The target is mannose-6-phosphate isomerase from Bacteria candidate phyla, possibly a single domain of it.

Target sequence: MLEVWKDAPKTQHEERPWGIFTKFSTMHSGITLKEIVVKPMQRLSLQKHLRRDELWIFLSPDMIVDTIAPNGAKETRNPAPVTEGALPRIYIPRNWWHRLTNVGDKTGHLLEISFGEFDEDDIIRLEDDFGRVKTSDKTEK

Starting minibinder: MKITIKEAKEKADEVLEKYSDEELALELSNGNKISLKIIIYEAFDFLAEQAEDPDEEIDVEFAAKILLDIGSEELAKKFLEKVQ

Folding the sequences together gives this model.
Amino acid sequence: MLEVWKDAPKTQHEERPWGIFTKFSTMHSGITLKEIVVKPMQRLSLQKHLRRDELWIFLSPDMIVDTIAPNGAKETRNPAPVTEGALPRIYIPRNWWHRLTNVGDKTGHLLEISFGEFDEDDIIRLEDDFGRVKTSDKTEK
Amino acid sequence: MKITIKEAKEKADEVLEKYSDEELALELSNGNKISLKIIIYEAFDFLAEQAEDPDEEIDVEFAAKILLDIGSEELAKKFLEKVQ
């Protein structure tokens, strides 16, 4: 019988001060799927990962992404609304600082596909509205 | 074994088109659903955008992991059967 993942179950739900995320995929083959939900006017930490790349697929409007490339170049991007049935996407290579901000008055939703080694401890935070920056991480910039 | 990103997308589509969006649905935290087919297509489209050449090759095993990790073991097996 064909295995069909109809209404695939949520596997892991985690709350954060800025919102929630839900992890859907298994960890052993190098691709992870997450849903990220951000409260109005909140933002994630300014962070980077050493061993994974991320593709962000936007399911709602009114979010911006700040990035700092390894060479120091800074960019703020505002994903365009869907106009032809394609979802807006932003690619974040490993070692790039990045921060997602919900600048709207409604809950923001995106999917994250990660490529590489899954390790939730592979995170370095430079700035965090909620005080989660480690002293050692402040020297990683 | 290698496959072009273009051919990998085509073979993935051949596998996925046999399923309805409802059959391959992911439930989001707000109760809304999104088709896993859309998510898998977005992953392959991203690989194509990162390549400077649409004929750029990737490992067949890596392409199969996209269907495995986002979808299921069955989808990955069907994909591998089509690239044999």
């Amino acid at each position: 019988m064909l295995e069909v993942w109809k209404d695939a179950p949520k596997t892991q739900h985690e709350e954060r001060p800025w919102g929630i995320f839900t992890k859907f995929s298994t960890m052993h083959s190098g691709i992870t799927l997450k849903e990220i939900v951000v409260k109005p006017m909140q933002r994630l930490s300014l962070q980077k990962h050493l061993r994974r790349d991320e593709l962000w697929i936007f399911l709602s409007p009114d979010m911006i992404v700040d990035t700092i490339a390894p060479n120091g170049a800074k960019e703020t991007r505002n994903p365009a609304p869907v106009t032809e049935g394609a979802l807006p996407r932003i690619y974040i290579p490993r070692n790039w600082w990045h921060r997602l901000t919900n600048v709207g008055d409604k809950t923001g939703h995106l999917l994250e596909i990660s490529f590489g080694e899954f390790d939730e401890d592979d995170i370095i935070r430079l700035e965090d509205d909620f005080g989660r920056v480690k002293t050692s991480d402040k020297t990683e910039k | 074994m290698k496959i072009t990103i273009k051919e990998a997308k085509e073979k993935a589509d051949e596998v996925l088109e046999k399923y309805s969006d409802e059959e391959l649905a992911l439930e989001l935290s707000n109760g809304n659903k999104i088709s896993l087919k859309i998510i898998i297509y977005e992953a392959f489209d991203f690989l194509a955008e990162q390549a400077e050449d649409p004929d750029e090759e990737i490992d067949v095993e890596f392409a199969a992991k996209i269907l495995l990790d986002i979808g299921s073991e069955e989808l990955a097996k069907k994909f591998l059967e089509k690239v044999q």

All structures and binding effects here are computed predictions; none has been measured.

## Design 1

Assuming the binder acquires leucine 28 to arginine and aspartate 69 to serine, the predicted complex is far less stable. Leu28 originally rests against target Glu35, while Asp69 hydrogen-bonds to target Ser29 and the Ile31 backbone. The variant has no reliable placement, so its contacts cannot be read. The starting sequence remains the working design.

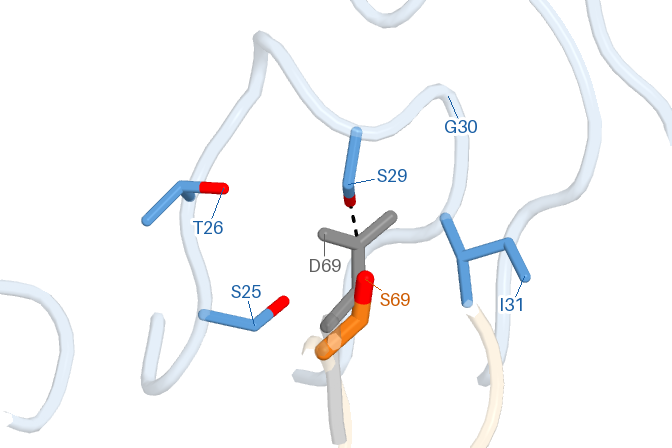
Aspartate 69 to serine near target Ser29 and Ile31, with the old side chain gray, the new one orange and target residues blue. Here and below, any dashes link polar atoms that lie close in one sampled model; only those that persist from model to model count as bonds in the text.

## Design 2

For the variant with leucine 28 to phenylalanine and glutamate 49 to threonine, predicted affinity falls sharply. Phe28 keeps target Glu35 and reaches Leu59, but the short, neutral Thr49 loses the salt bridge to target Arg89. The binder shifts, and its Ile34 and Ile39 part from target Leu111 and Ile113, respectively. Either replacement could be responsible.

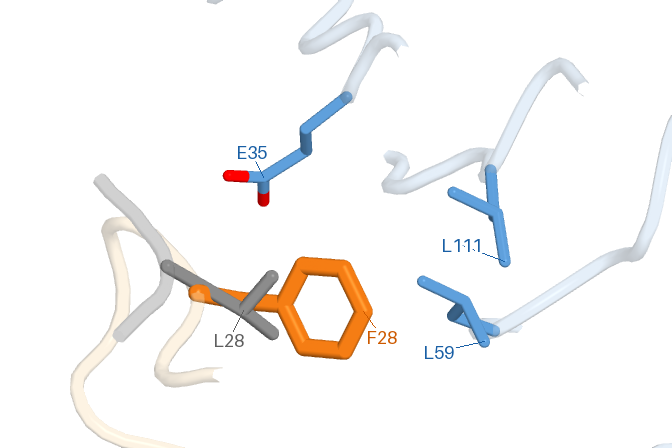
Leucine 28 to phenylalanine, with target Glu35, Leu59 and Leu111.

## Design 3

According to the structural model, glutamate 23 to tryptophan with glycine 71 to phenylalanine greatly decreases binding. Both original residues only graze target Trp5. Trp23 now meets target Val4 and Phe71 brushes Asp7, but the binder's helix 3 loses its backbone hydrogen bonds to target Ser29 and Ile31. Bulk at the edge may disturb more useful contacts nearby.

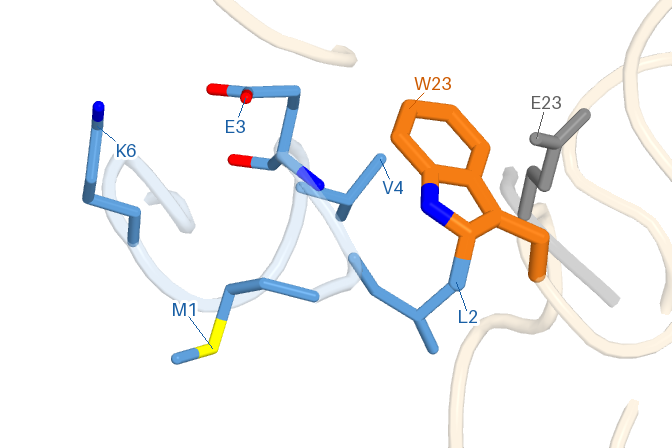
Glutamate 23 to tryptophan, with target residues Met1 to Val4 and Lys6.

## Design 4

The variant with glutamate 23 to glutamine and glutamate 49 to leucine is predicted to bind much less tightly than the working design. Neither new residue holds a lasting contact, and the binder shifts. Glu23 offers little contact to begin with, so the lost salt bridge between Glu49 and target Arg89 is the likelier cause.

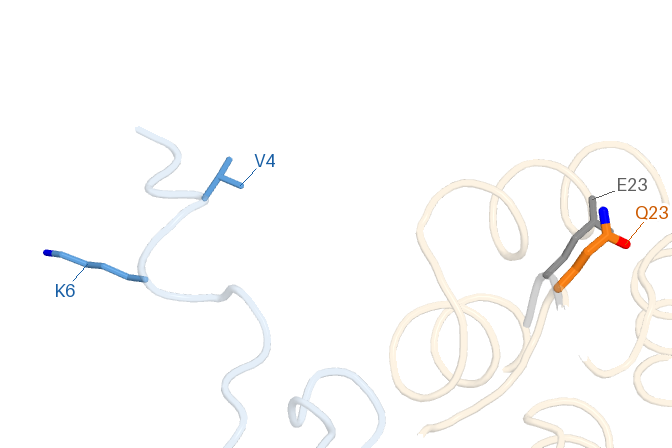
Glutamate 23 to glutamine, with target Val4 and Lys6.

## Design 5

Glutamate 27 to proline, leucine 36 to arginine, alanine 48 to glutamate and aspartate 69 to asparagine are together classed as affinity-enhancing in the prediction. Pro27 skims target Phe24 as the glutamate did, Arg36 loosens the contact with target Trp5, and position 48 stays uninvolved. Asn69 keeps the hydrogen bonds to target Ser29 and Ile31 without a charge, which may be easier to accommodate beside a hydrophobic residue. The contacts do not single out a cause. All four replacements enter the working design.

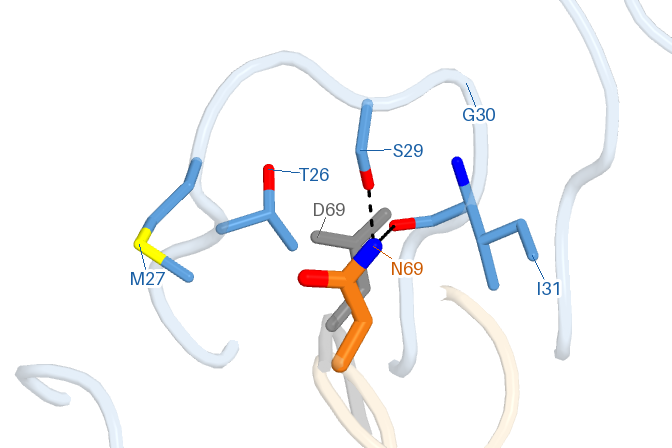
Aspartate 69 to asparagine, with target Thr26, Met27, Ser29, Gly30 and Ile31.

## Design 6

With leucine 26 to isoleucine, serine 29 to glycine, lysine 65 to glutamine and isoleucine 66 to lysine, the complex is expected to be far less stable. The model cannot place this binder reliably. In the working design, Leu26 covers target Phe24, Ser29 hydrogen-bonds to target Glu35, and Ile66 lies against target Ile31. Removing the serine hydroxyl and putting a charge at a hydrophobic contact are both plausible costs.

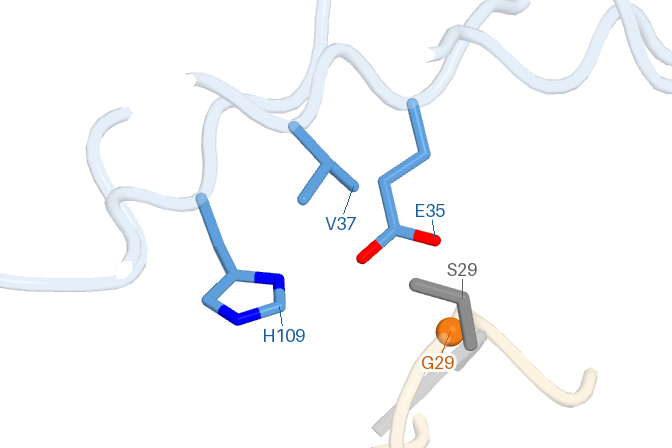
Serine 29 to glycine, with target Glu35, Val37 and His109.

## Design 7

For glutamate 42 to alanine with phenylalanine 46 to threonine, predicted affinity rises. Ala42 keeps the contact with target Ile57 but gives up the salt bridge and hydrogen bond to Arg89. Thr46 still touches target Leu55 and Tyr91, and adds a hydrogen bond to Arg89 that a phenyl ring cannot make. Smaller side chains may seat helix 2 more comfortably while leaving the arginine with polar partners. Both replacements are carried forward.

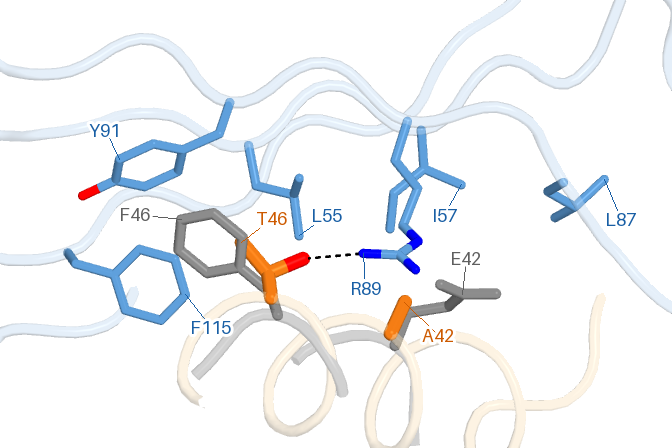
Glutamate 42 to alanine and phenylalanine 46 to threonine, with target Leu55, Ile57, Arg89 and Tyr91.

## Design 8

In the model, glutamate 17 to aspartate with glutamine 50 to arginine leaves binding essentially unaffected. Position 17 stays off the interface, and Arg50 lies against target Tyr91 just as the glutamine does. Neither replacement is kept.

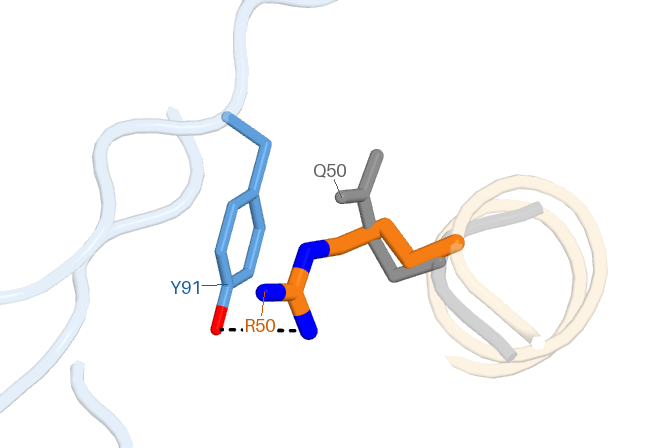
Glutamine 50 to arginine, with target Tyr91.

## Design 9

The variant carrying leucine 28 to aspartate, glutamate 49 to serine, glutamine 50 to arginine and glutamate 61 to leucine is predicted to bind far less tightly. No dependable bound structure emerges. Asp28 would bring a negative charge toward target Glu35, where leucine also reaches Leu59, and Ser49 cannot form the salt bridge to target Arg89. Both look more suspect than Arg50, which is tolerated in design 8.

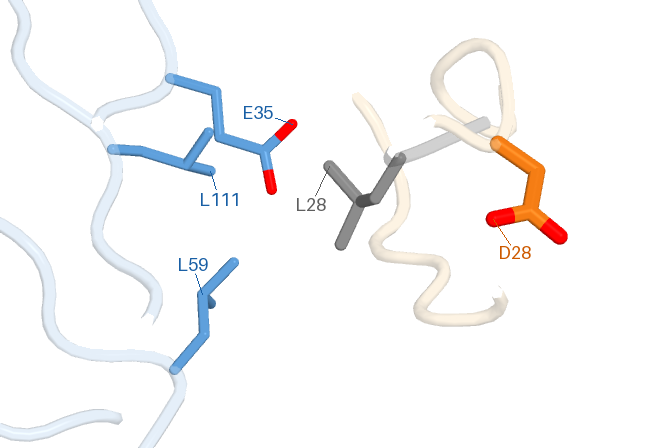
Leucine 28 to aspartate, with target Glu35, Leu59 and Leu111.

## Design 10

Leucine 28 to asparagine with alanine 76 to tyrosine is classed as strongly affinity-reducing in the prediction. Asn28 loses leucine's contacts with target Glu35 and Leu59, and the binder shifts. Position 76 has no lasting contact before or after. This points to the fit of leucine at 28, though Tyr76 could affect the binder's own fold.

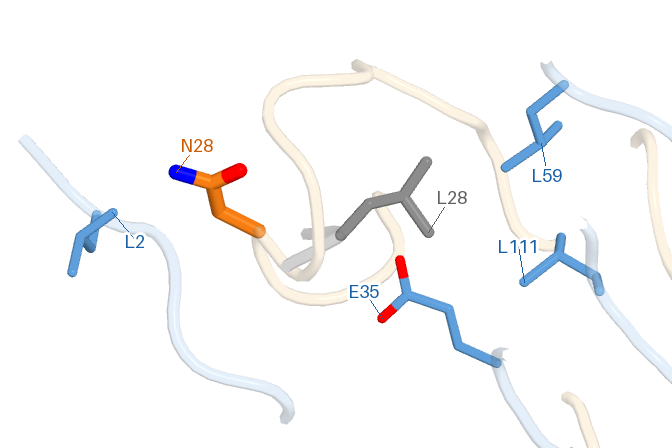
Leucine 28 to asparagine, with target Leu2, Glu35, Leu59 and Leu111.

## Design 11

Assuming the binder acquires glutamine 50 to arginine and leucine 68 to glycine, the modelled complex is more stable. Position 50 stays against target Tyr91, while Gly68 gives up leucine's contact with target Trp5. Nearby, binder Lys65 gains target His28 and Ile31, and Asn69 gains Thr26 while losing its hydrogen bond to target Ser29. Since Arg50 brings no apparent gain in design 8, removing the leucine may be what lets helix 3 settle against this loop, although Gly68 is not tested alone. Both replacements join the working design.

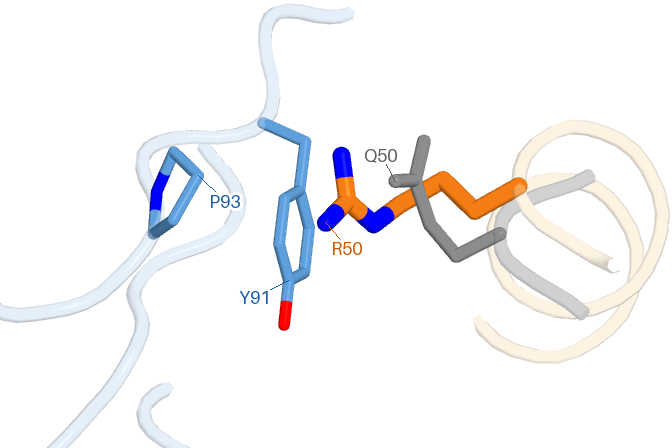
Glutamine 50 to arginine, with target Tyr91 and Pro93.

## Design 12

For leucine 26 to alanine with glycine 71 to aspartate, predicted affinity drops steeply, and the binder's position is unresolved. Alanine is probably too short to cover target Phe24 as leucine does. Gly71 has no lasting target contact, but a charged side chain there could crowd the interface or strain the binder.

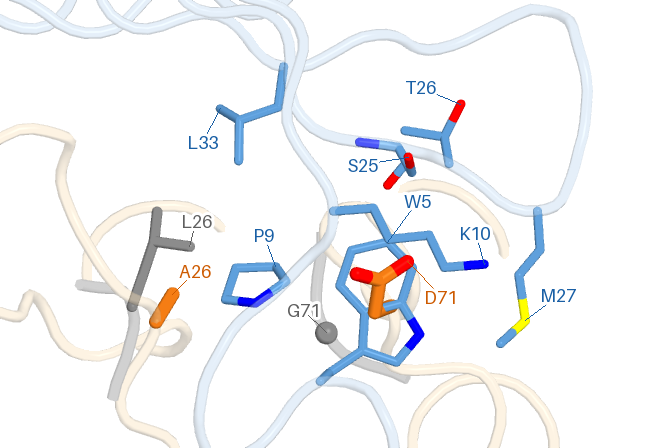
Glycine 71 to aspartate and leucine 26 to alanine, overlaid on the earlier design's pose, with target Trp5, Pro9, Met27 and Leu33.

## Design 13

According to the model, alanine 43 to glycine, threonine 46 to serine, asparagine 69 to valine and glutamate 73 to leucine together decrease binding. Gly43 makes only faint contact, as alanine does. Ser46 keeps target Leu55 but loses Tyr91 and Arg89. Val69 still touches target Ile31, but its side chain cannot replace asparagine's hydrogen bonds to the His28 and Ile31 backbone. Leu73 trades target Met27 and a hydrogen bond to His28 for Leu2 and Trp5. The new hydrophobic contacts apparently do not repay the polar losses.

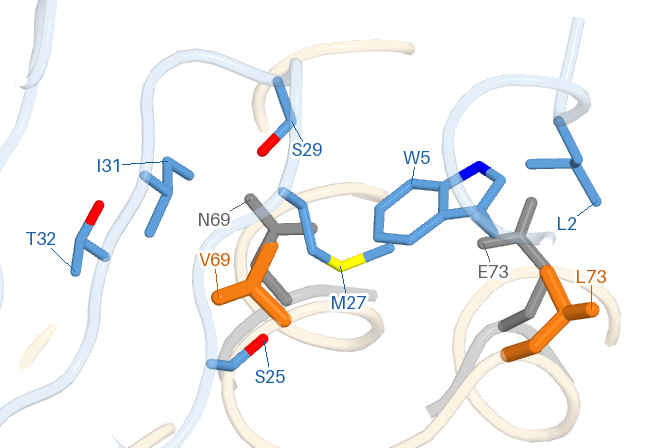
Asparagine 69 to valine and glutamate 73 to leucine, with target Leu2, Trp5, Met27, Ser29 and Ile31.

## Design 14

The variant with isoleucine 39 to glutamate, glutamate 49 to leucine, glutamate 73 to arginine and glutamate 74 to glycine is expected to bind much less tightly. It cannot be positioned with confidence. Ile39 normally sits among target Leu33, Leu111 and Ile113, a poor environment for a carboxylate. The glutamates that engage target Arg89 and His28 are also gone, so several causes are possible.

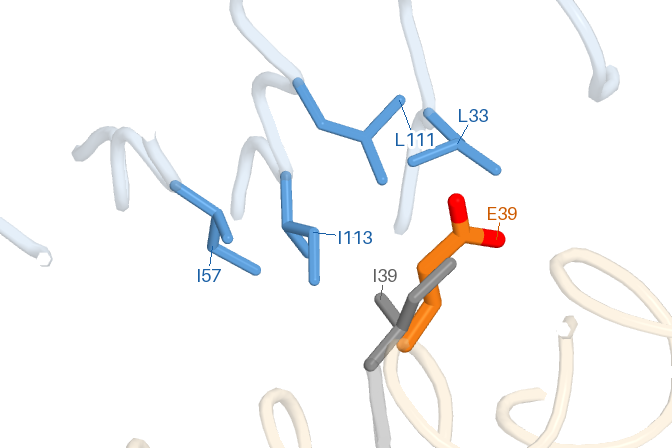
Isoleucine 39 to glutamate, with target Leu33, Ile57, Leu111 and Ile113.

## Design 15

Serine 29 to threonine with alanine 42 to serine is predicted to be roughly affinity-neutral. Thr29 retains a hydroxyl, preserves the hydrogen bonds to target Glu35 and adds contact with Thr22. Ser42 meets target Ile57 as alanine does. The working design is unchanged.

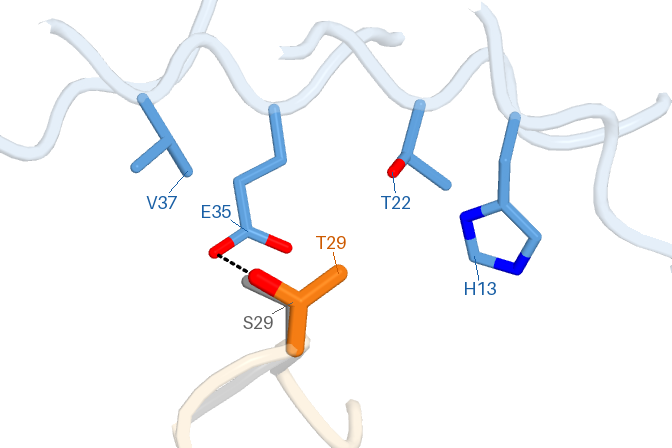
Serine 29 to threonine, with target His13, Thr22, Glu35 and Val37.

## Design 16

With leucine 26 to methionine and glycine 71 to lysine, the computed complex is far less stable. Met26 leaves target Phe24 for Leu33 and Leu111, Lys71 only brushes target Trp5, and binder Ile70 loses target Ile113. Hydrophobic character alone may not suffice at 26, but every replacement of Gly71 also accompanies a large predicted loss, so the two effects cannot be separated.

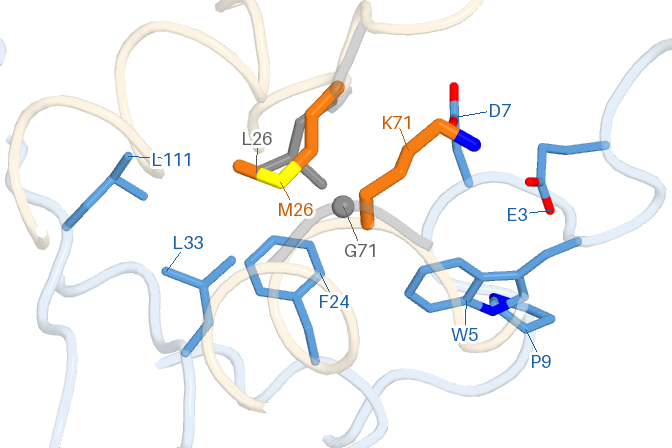
Leucine 26 to methionine and glycine 71 to lysine, with target Trp5, Phe24, Leu33 and Leu111.

## Design 17

For arginine 50 to glutamine with asparagine 69 to aspartate, both returns to the starting residues, predicted affinity falls. Gln50 keeps target Tyr91. Asp69 bonds to target Ser29 and the Ile31 backbone but loses Thr26 and His28, and binder Lys65 and Ile66 lose contacts with target Ile31. Position 69 is the likelier cause: asparagine can donate hydrogen bonds to backbone carbonyls, whereas charged aspartate only accepts them.

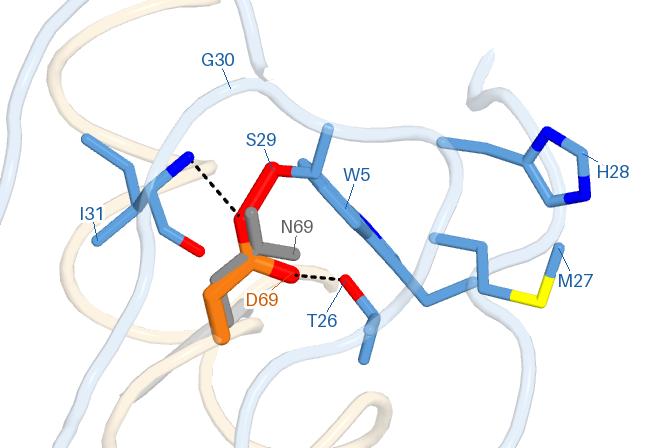
Asparagine 69 to aspartate, with target Trp5 and residues Thr26 to Ile31.

## Design 18

In the structural model, glutamate 23 to aspartate with isoleucine 39 to valine leaves binding about the same. Position 23 has no lasting contact in either form. Val39 loses target Leu33 but keeps Leu111 and Ile113, and binder Leu26 now also touches Leu111, perhaps compensating for the smaller side chain. Neither replacement is kept.

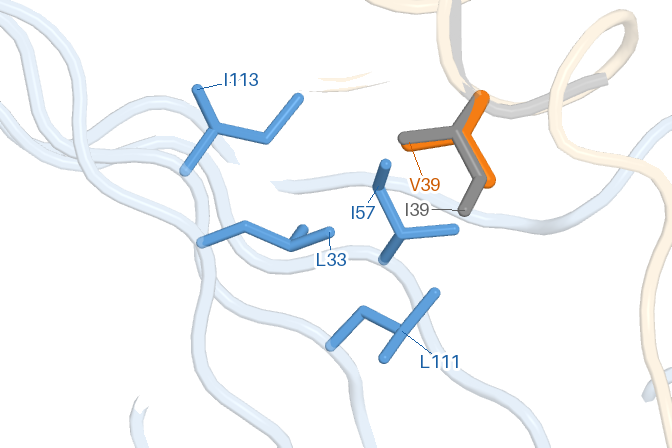
Isoleucine 39 to valine, with target Leu33, Ile57, Leu111 and Ile113.

## The resulting binder

Design 11 is the best overall and is predicted to bind far better than the start, with a confidently modelled interface. It carries Pro27, Arg36, Ala42, Thr46, Glu48, Arg50, Gly68 and Asn69.

Final sequence: MKITIKEAKEKADEVLEKYSDEELALPLSNGNKISRKIIIYAAFDTLEERAEDPDEEIDVEFAAKILGNIGSEELAKKFLEKVQ

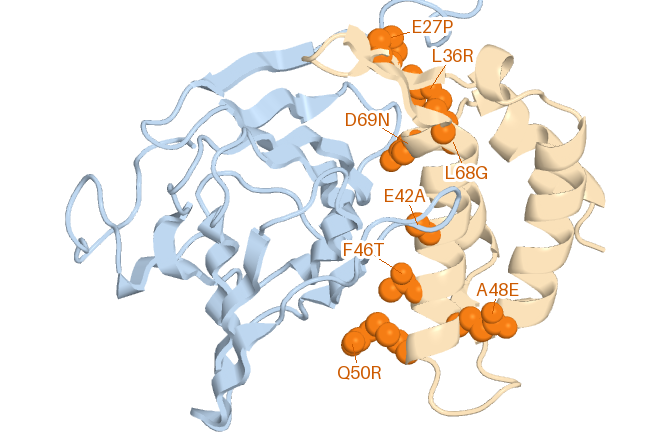
The final complex, with the target pale blue, the binder pale orange and side chains that differ from the start as orange spheres.

## What the target wants

The predictions favor hydrophobic cover for the target's strands. Binder Leu26 meets Phe24, Ile34 meets Leu111, and isoleucine or valine at 39 meets Leu111 and Ile113. Binder Phe62, Ile66 and Ile70 extend that cover over Ile31, Ile113 and Phe115. Leucine is preferred at 28, beside target Glu35, with serine or threonine at 29 to hydrogen-bond to that glutamate.

Around target Arg89, they favor glutamate at 49 for the salt bridge, threonine at 46, and a small alanine or serine at 42. Arginine or glutamine at 50 can lie against target Tyr91. The target's Thr26 to Ile31 stretch appears best served by asparagine at 69, supported by binder Lys65 and Glu73, with glycine at 68.

The predictions argue against charge at the hydrophobic positions 39 and 66, against replacing Leu26, Leu28, Glu49 or Gly71, and against trading loop hydrogen bonds for peripheral contact with target Trp5. Every design combines replacements, so these preferences for individual positions remain inferences.